# Side-chain substitutions in an antibody Fv against a plasmid stabilisation protein

The target is a bacterial plasmid stabilisation system protein: MYQIRILDEATNELSRLDKTVAKQIAKRITWLAENFDNIRPEPLSANLAGFYKLRVGDYRVVYEVFDTERCLIIHKIGHRREVYR

The starting Fv, with heavy (H:) and light (L:) chains each numbered sequentially, is: VH: QVQLVQSGAEVKKPGSSVKVSCKASGYTFSDYVLSWVRQAPGQGLEWMGRIIPFFGVANYAQKFQGRVTITADKSTSTAYMELSSLRSEDTAVYYCARVLGARESIRALGYWGQGTTVTVSS VL: QSVLTQPPSASGTPGQRVTISCSGSSSNSVIFPLNWYQQLPGTAPKLLIYDYSNRPRGVPDRFSGSKSGTSASLAISGLQSEDEADYYCAALDFSLISLVFGGGIKLTVL

Predicted structure:
């Protein structure tokens, strides 16, 4: 099971979302940590090495992977139209 | 071929600021994390921070928090490191370095600039 | 605070095998010295080994890396005069998201 660290920007972004959406995202982040050994992570884009995305409806969670430490760092959380800005 | 070309040597007075540039070529600038590392004369390597150009977001070593600002200009494929409130112990060679492109985005610094000497003297 | 400890110097003669060590410690976490850098006099560092034992393109196979617990070793077989350099181990301090370098070891080829 991977550990999760959520950076301050992502924590603030999460706190500004509708509570129902925030709960769905938090649940999917927990699922990601529990299942990461069995997942082929989706790259953020073909271009940004080391960064991945988790889709939650119209929302995206951008994260970084540290396999040796068995940790995922959550960088950004937001709507798919805005999160990459 | 990946290249990182840094700005020239600088001589600064204590209390001033320095801004070092690092122009990248041979790859898509926004695709890779870039770090700054310094080396005081006769001393070892010291990591200062990194920038994720895709987001324009930086994080810094705790020692430099509050004095260093790392930025990137995607339009010119150039990263900058600005160090303020300079002291004599900031005299060092400053390097920019790009990650190799491994899954982890900080550890393996595969490509290095030529270094920029900053001398702080009164 | 994470610390990587290296001996300050080592020496060998041409053709010899030399092993350089690096030990990690941290007050709050275990760190792993995964990477090695070579720095020739007057030049920028060069990545020599990553992820304990992987060589980037262009690094000769006489350079090899290994790990044991919180320690790592760099071995140089068939020592050559151009191997005279400073060698740094490096690790991630995950709690601070910071790269940590060892103090460096000066290798002299006699």
């Amino acid at each position: 099971m991977y550990q999760i660290r959520i950076l301050d920007e992502a924590t603030n972004e999460l706190s500004r979302l509708d509570k129902t959406v925030a709960k769905q995202i938090a649940k999917r982040i927990t699922w990601l940590a529990e299942n990461f050994d069995n997942i082929r992570p989706e790259p953020l884009s073909a271009n940004l090495a080391g960064f991945y995305k988790l889709r939650v409806g119209d929302y995206r969670v951008v994260y970084e992977v540290f396999d040796t430490e068995r940790c995922l760092i959550i960088h950004k959380i937001g709507h798919r139209r805005e999160v990459y800005r | 071929q990946v290249q990182l070309v840094q700005s020239g040597a600088e001589v600064k007075k204590p209390g001033s600021s320095v801004k070092v540039s690092c122009k990248a070529s041979g790859y898509t600038f926004s695709d890779y994390v870039l770090s700054w590392v310094r080396q005081a004369p006769g001393q070892g390597l010291e990591w200062m921070g990194r920038i994720i150009p895709f987001f324009g977001v930086a994080n810094y070593a705790q020692k430099f928090q509050g004095r260093v600002t790392i930025t990137a200009d995607k339009s010119t494929s150039t990263a900058y490191m600005e160090l303020s409130s300079l002291r004599s112990e900031d005299t060092a060679v400053y390097y920019c370095a790009r990650v190799l492109g491994a899954r982890e985005s900080i550890r393996a610094l595969g490509y290095w600039g030529q270094g920029t000497t900053v001398t702080v003297s009164s | 605070q994470s610390v990587l400890t290296q001996p300050p110097s080592a020496s060998g003669t041409p053709g010899q095998r030399v092993t350089i060590s690096c030990s990690g410690s941290s007050s709050n976490s275990v760190i792993f010295p995964l990477n090695w850098y070579q720095q020739l006099p007057g030049t920028a560092p060069k990545l020599l080994i990553y992820d304990y034992s992987n060589r980037p393109r262009g690094v000769p196979d006489r350079f090899s890396g290994s790990k044991s617990g919180t320690s790592a070793s760099l071995a140089i077989s068939g020592l050559q005069s151009e191997d005279e350099a400073d060698y740094y181990c490096a690790a991630l301090d995950f709690s601070l998201i910071s790269l940590v370098f060892g103090g460096g070891i000066k290798l002299t080829v006699l």

Every structure and outcome below comes from comparing computed models, not from measurement.

Round 1. Following H:D31→T, the target is predicted to be bound about as well as by the starting design. In CDR-H1, aspartate and threonine both rest against target N47 and make a backbone-to-backbone hydrogen bond with target A49. Neither contact requires a negative charge, which probably explains the tolerance. The starting design remains the running best.

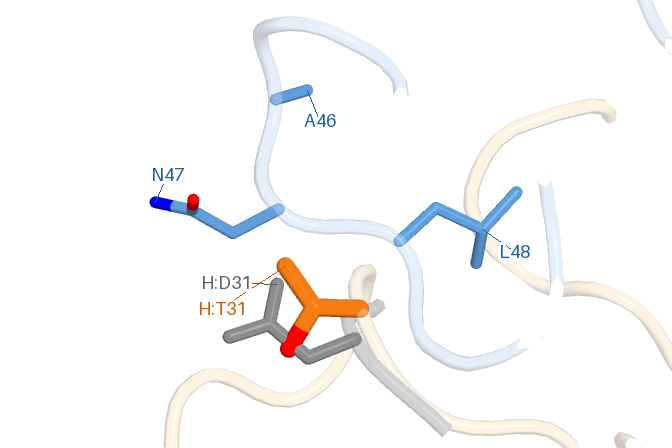
H:D31→T, with the old side chain in gray, the new one in orange, and target A46, N47 and L48 in blue. Only one of the repeated predictions is pictured each time, with dashes for its possible hydrogen bonds; a bond that most other predictions lack is treated as absent in the text.

Round 2. If H:F55→I goes ahead, the running best is expected to be outperformed as a binder. This CDR-H2 phenylalanine touches target L44, V62, K76 and Y84. Isoleucine keeps only V62 and K76, while H:V57 also reaches K76 and H:I106 leaves target F66. A compact, branched side chain may fit this hydrophobic patch more comfortably, although the contacts alone do not explain the gain. The substitution is carried forward.

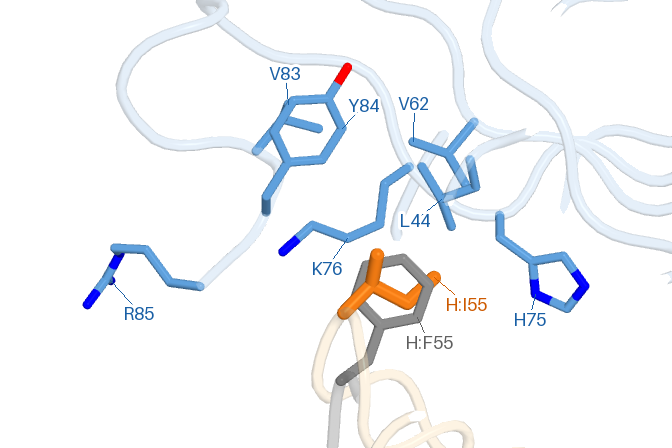
H:F55→I among target L44, V62, K76 and Y84.

Round 3. For the H:V33→R variant, predicted affinity falls sharply relative to the running best. The CDR-H1 valine lies against target F51. Arginine preserves that contact and adds a salt bridge to target E64 and a hydrogen bond to the backbone of target A49. The cost of accommodating a long, charged side chain here probably outweighs the new bonds, and valine stays.

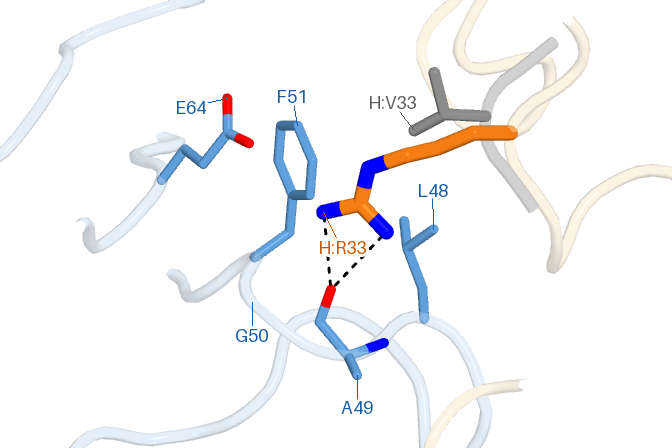
H:V33→R beside target A49, F51 and E64.

Round 4. Computed for H:V33→Y: much weaker binding than the running best. Tyrosine touches target F51 and E64 and hydrogen-bonds to the latter, but H:I55 loses target K76 and L:F94 loses target I73. Since a neutral ring and a charged arginine both fare badly, size is the likely shared problem. Valine is again retained.

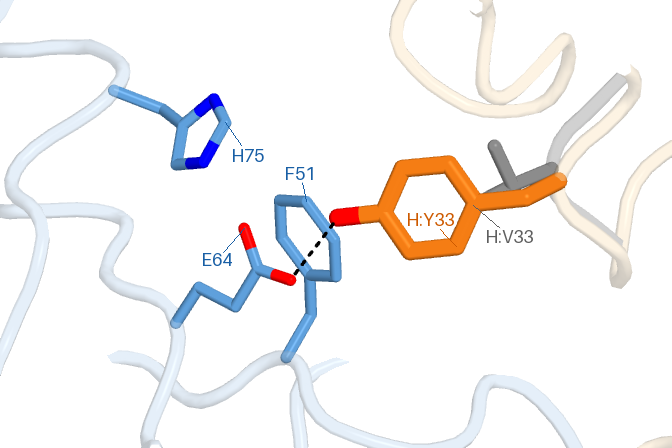
H:V33→Y beside target F51, E64 and H75.

Round 5. Consider H:F54→Q, which makes little difference to modelled binding. The CDR-H2 phenylalanine covers target L44, S45, L48 and Y84, whereas glutamine reaches only L44. Its neighbour H:I55 now also touches L44 and may partly compensate. The aromatic ring appears dispensable despite its broad footprint, but the substitution is not kept.

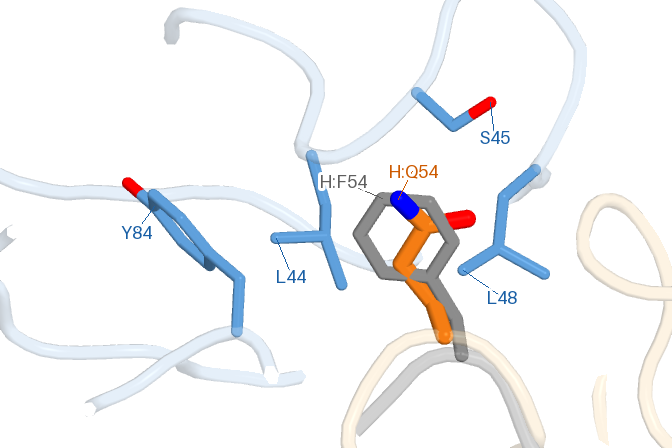
H:F54→Q with target L44, S45, L48 and Y84.

Round 6. Introducing H:S30→D leaves predicted affinity essentially unchanged. Neither serine nor aspartate makes a lasting contact with the target from this CDR-H1 position, so the added charge probably faces solvent. The adjacent H:D31 gains a hydrogen bond to target N47 without evident benefit, and the running best stands.

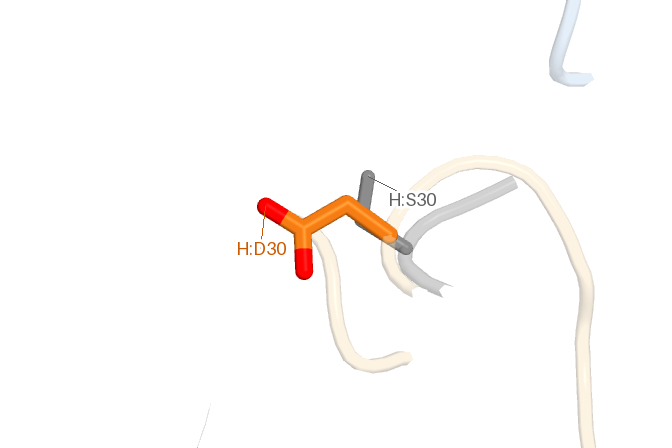
H:S30→D, with no target residue near enough to be drawn.

Round 7. Following L:I97→D, the target is expected to be held about as tightly as by the running best. In CDR-L3, isoleucine contacts target R5 and I73; aspartate contacts target L7 and I73 and sits near the similarly charged target E64. The salt bridges from H:R50 to E64 and from H:R107 to target E69 disappear. New interactions may offset these losses: H:I55 makes a backbone hydrogen bond with target K76, H:R103 hydrogen-bonds to target Y52, and H:V57 touches target E9. Isoleucine is retained.

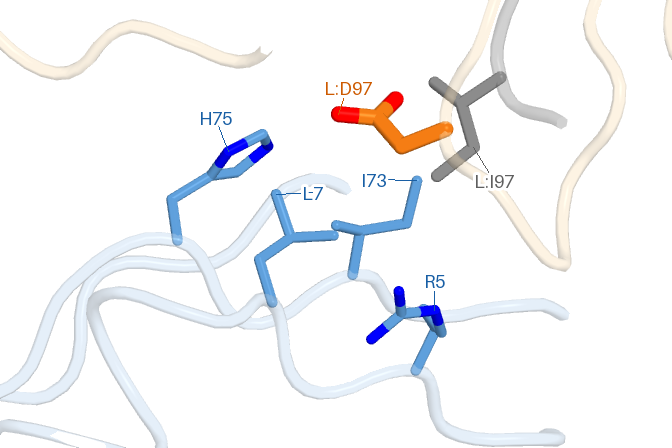
L:I97→D near target R5, L7 and I73.

Round 8. If L:F94→M and L:I97→M are made together, the running best is predicted to be roughly matched. Both CDR-L3 methionines reproduce the earlier contacts. L:M94 lies against target F66, E69, C71 and I73 and keeps the backbone hydrogen bond to target R5, while L:M97 meets R5 and I73. Elsewhere, H:I106 regains F66 and H:I55 loses target V62. Flexible hydrophobic side chains seem adequate for this surface, but neither is adopted.

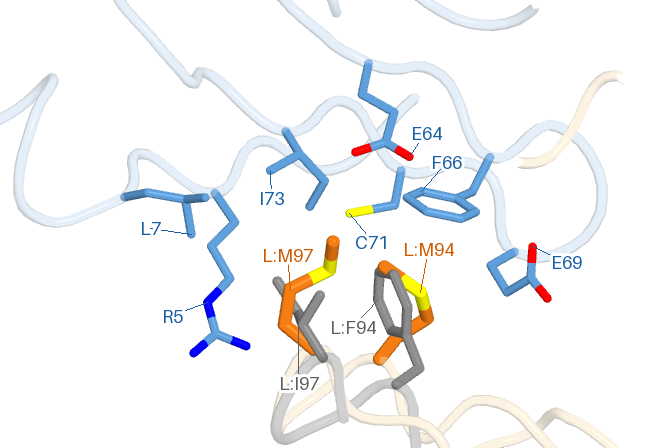
L:F94→M and L:I97→M with target R5, F66, E69, C71 and I73.

Round 9. For the H:I55→E variant, computed affinity drops far below that of the running best. Isoleucine sits against target V62 and K76, but the glutamate variant cannot be placed reliably, so its contacts are unknown. A plausible inference is that this largely hydrophobic patch tolerates a carboxylate poorly, even with a lysine nearby. Isoleucine stays.

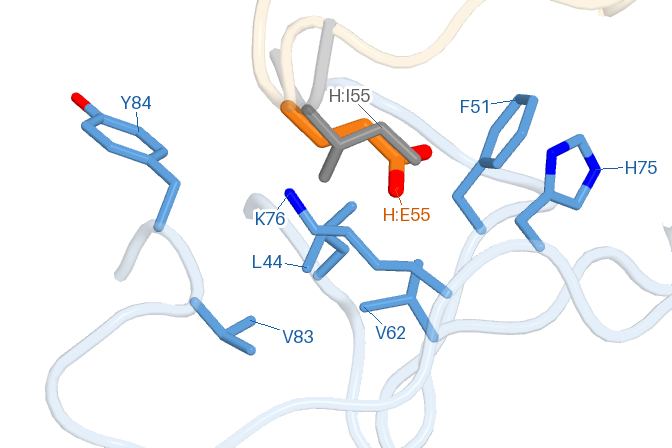
H:I55→E with target L44, V62, K76 and Y84.

Round 10. Computed for H:I52→V with H:V57→K, both in CDR-H2: weaker binding to the target. H:V52 still touches target F51, while H:K57 trades target K76 for contact with target H75 and a salt bridge to target E9. H:R103 pairs with target D67, H:R107 switches from target E69 to E64, and L:L96 reaches target R5. However, H:I55 loses target V62 and L:F94 loses target F66. The lost hydrophobic packing may outweigh the new charge pairs, though neither substitution can be blamed alone. Both are set aside.

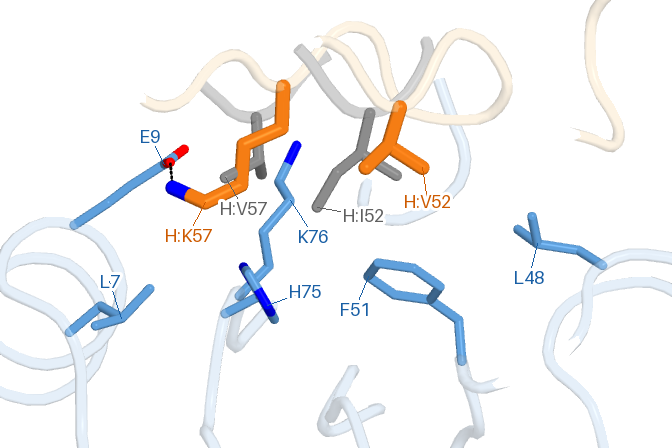
H:I52→V and H:V57→K near target E9, F51, H75 and K76.

Round 11. Consider H:R50→K with H:I55→V, a CDR-H2 pair that leaves predicted binding about level. Lysine preserves the salt bridge to target E64, which H:R107 also joins after leaving target E69. Valine shifts its packing from target V62 and K76 to target L44 and Y84 and forms a backbone hydrogen bond with K76. H:D31 also hydrogen-bonds to target N47. Conserving the positive charge and the branched hydrophobic character seems sufficient, and the running best is unchanged.

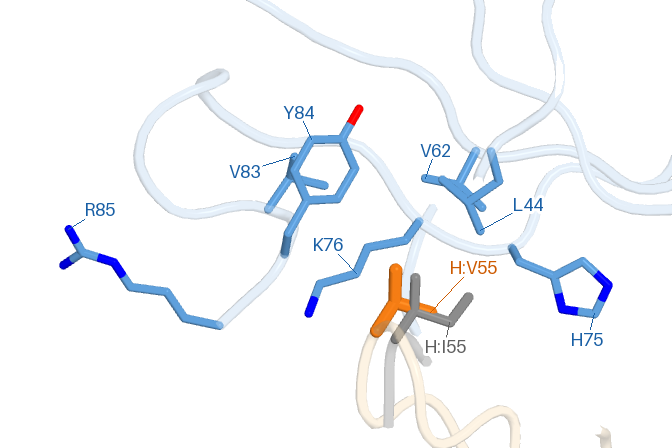
H:I55→V among target L44, V62, K76 and Y84.

Round 12. Introducing H:I106→R greatly increases predicted affinity. The CDR-H3 isoleucine only grazes target F51 and E64, whereas arginine lies against target G50 and hydrogen-bonds to the backbone of target V65. Around it, H:R107 moves its salt bridge from target E69 to E64, L:I31 meets E69, H:D31 bonds to target N47, and L:F94 loses target F66 and E69. Arginine's length and hydrogen-bond donors probably let it use a polar site that isoleucine cannot. This variant becomes the running best.

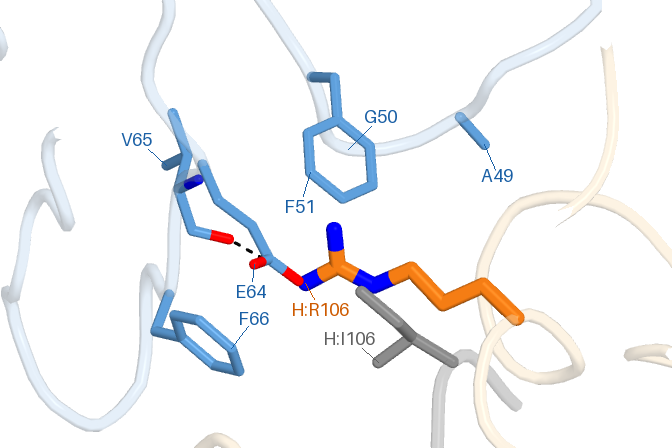
H:I106→R beside target G50, F51, E64 and V65.

Round 13. Following H:F54→I and H:R107→F, the target is predicted to be bound better than by the running best. H:I54 keeps target L44 and Y84 but gives up target S45 and L48. In CDR-H3, H:F107 retains contact with target F66, and the salt bridge to target E64 passes to H:R106. L:F94 recovers F66 and target E69 but loses its backbone hydrogen bond to target R5, while L:L96 leaves R5 and F66. A ring facing F66 and an arginine serving E64 may be the better chemical match, but the substitutions are not tested separately. Both are carried forward.

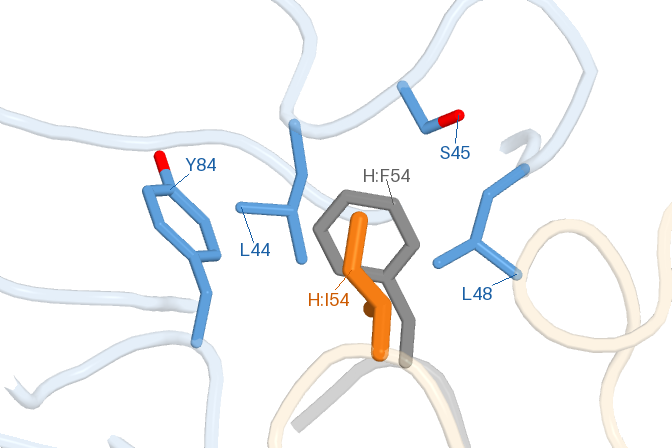
H:F54→I with target L44, S45, L48 and Y84.

Round 14. If L:S95→R and L:I97→D go ahead, the running best is expected to remain much the better binder. The CDR-L3 serine makes a backbone hydrogen bond to target R5, which the arginine merely brushes. L:D97 forms a salt bridge with R5 but gives up isoleucine's packing against target R5, L7 and I73. Aspartate alone is tolerated in round 7, so suspicion falls on placing a positive charge near R5, or on the combination. The heavy chain has changed since that round, however, leaving the cause uncertain. Neither substitution is kept.

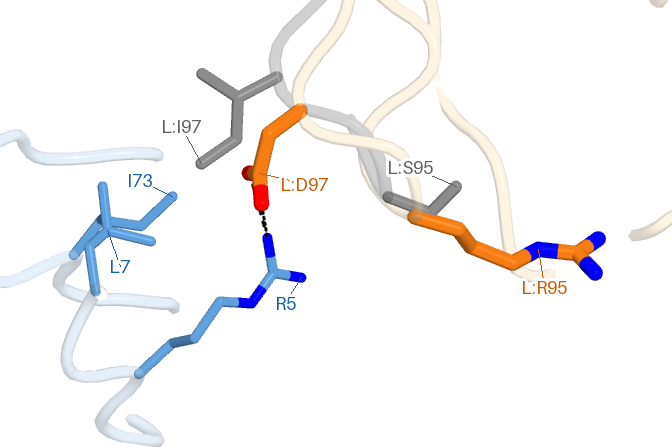
L:S95→R and L:I97→D near target R5, L7 and I73.

Round 15. For the H:R106→I variant, modelled affinity falls steeply relative to the running best. Arginine contacts target A49 and G50, pairs with target E64 and hydrogen-bonds to the backbone of target V65; isoleucine keeps only A49. L:F32 gains target T68, while L:I97 loses target L7. This reversal agrees with round 12 and suggests that arginine's reach and polar bonds matter in both backgrounds. Arginine is retained.

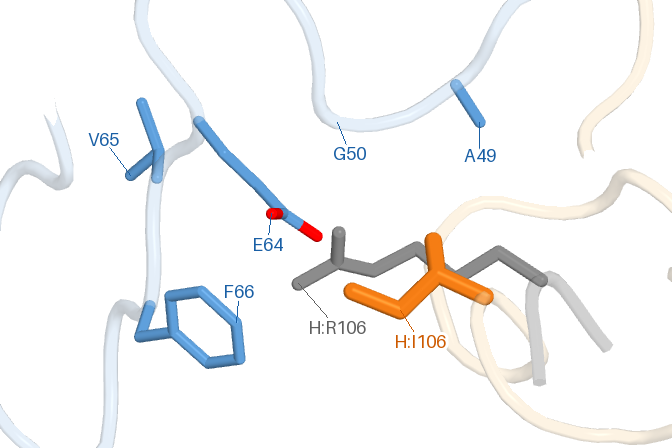
H:R106→I beside target A49, G50, E64 and V65.

The best design overall is that of round 13, which carries H:F54→I, H:F55→I, H:I106→R and H:R107→F. Its interface is modelled with confidence, and it is predicted to bind far better than the starting design.

Its sequence is: VH: QVQLVQSGAEVKKPGSSVKVSCKASGYTFSDYVLSWVRQAPGQGLEWMGRIIPIIGVANYAQKFQGRVTITADKSTSTAYMELSSLRSEDTAVYYCARVLGARESRFALGYWGQGTTVTVSS VL: QSVLTQPPSASGTPGQRVTISCSGSSSNSVIFPLNWYQQLPGTAPKLLIYDYSNRPRGVPDRFSGSKSGTSASLAISGLQSEDEADYYCAALDFSLISLVFGGGIKLTVL

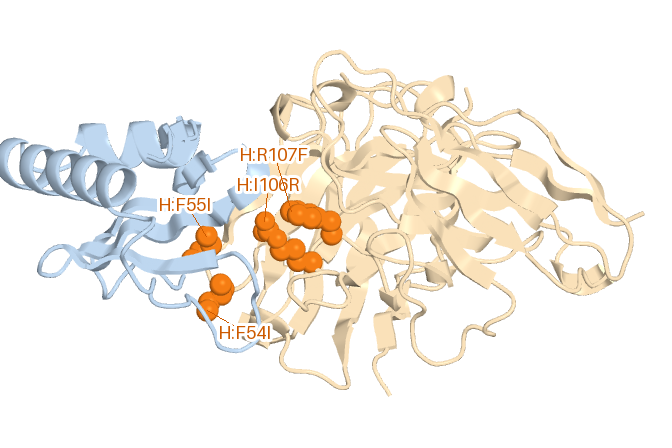
The final complex, with the target in pale blue, the binder in pale orange, and side chains that differ from the start as orange spheres.

Against this target, the predictions most clearly favor arginine at H:106, where it reaches target E64 and the V65 backbone. A positive side chain at H:50 also pairs with E64. Around this polar centre they favor hydrophobic packing: a small valine at H:33 and isoleucine at H:52 against target F51, and a branched aliphatic residue at H:55 near target V62 and K76. H:F107, L:L92, L:F94 and L:I97 cover the surface around target F66 and I73, with methionines tolerated at the last two positions, while L:S95 holds target R5 through a backbone bond. Positions H:30, H:31 and H:54 appear more permissive.

The predictions disfavor bulky residues at H:33, glutamate at H:55 and isoleucine at H:106, as well as the pairs H:V52 with H:K57 and L:R95 with L:D97. A new salt bridge seems to be poor compensation when it crowds a small site or displaces hydrophobic packing.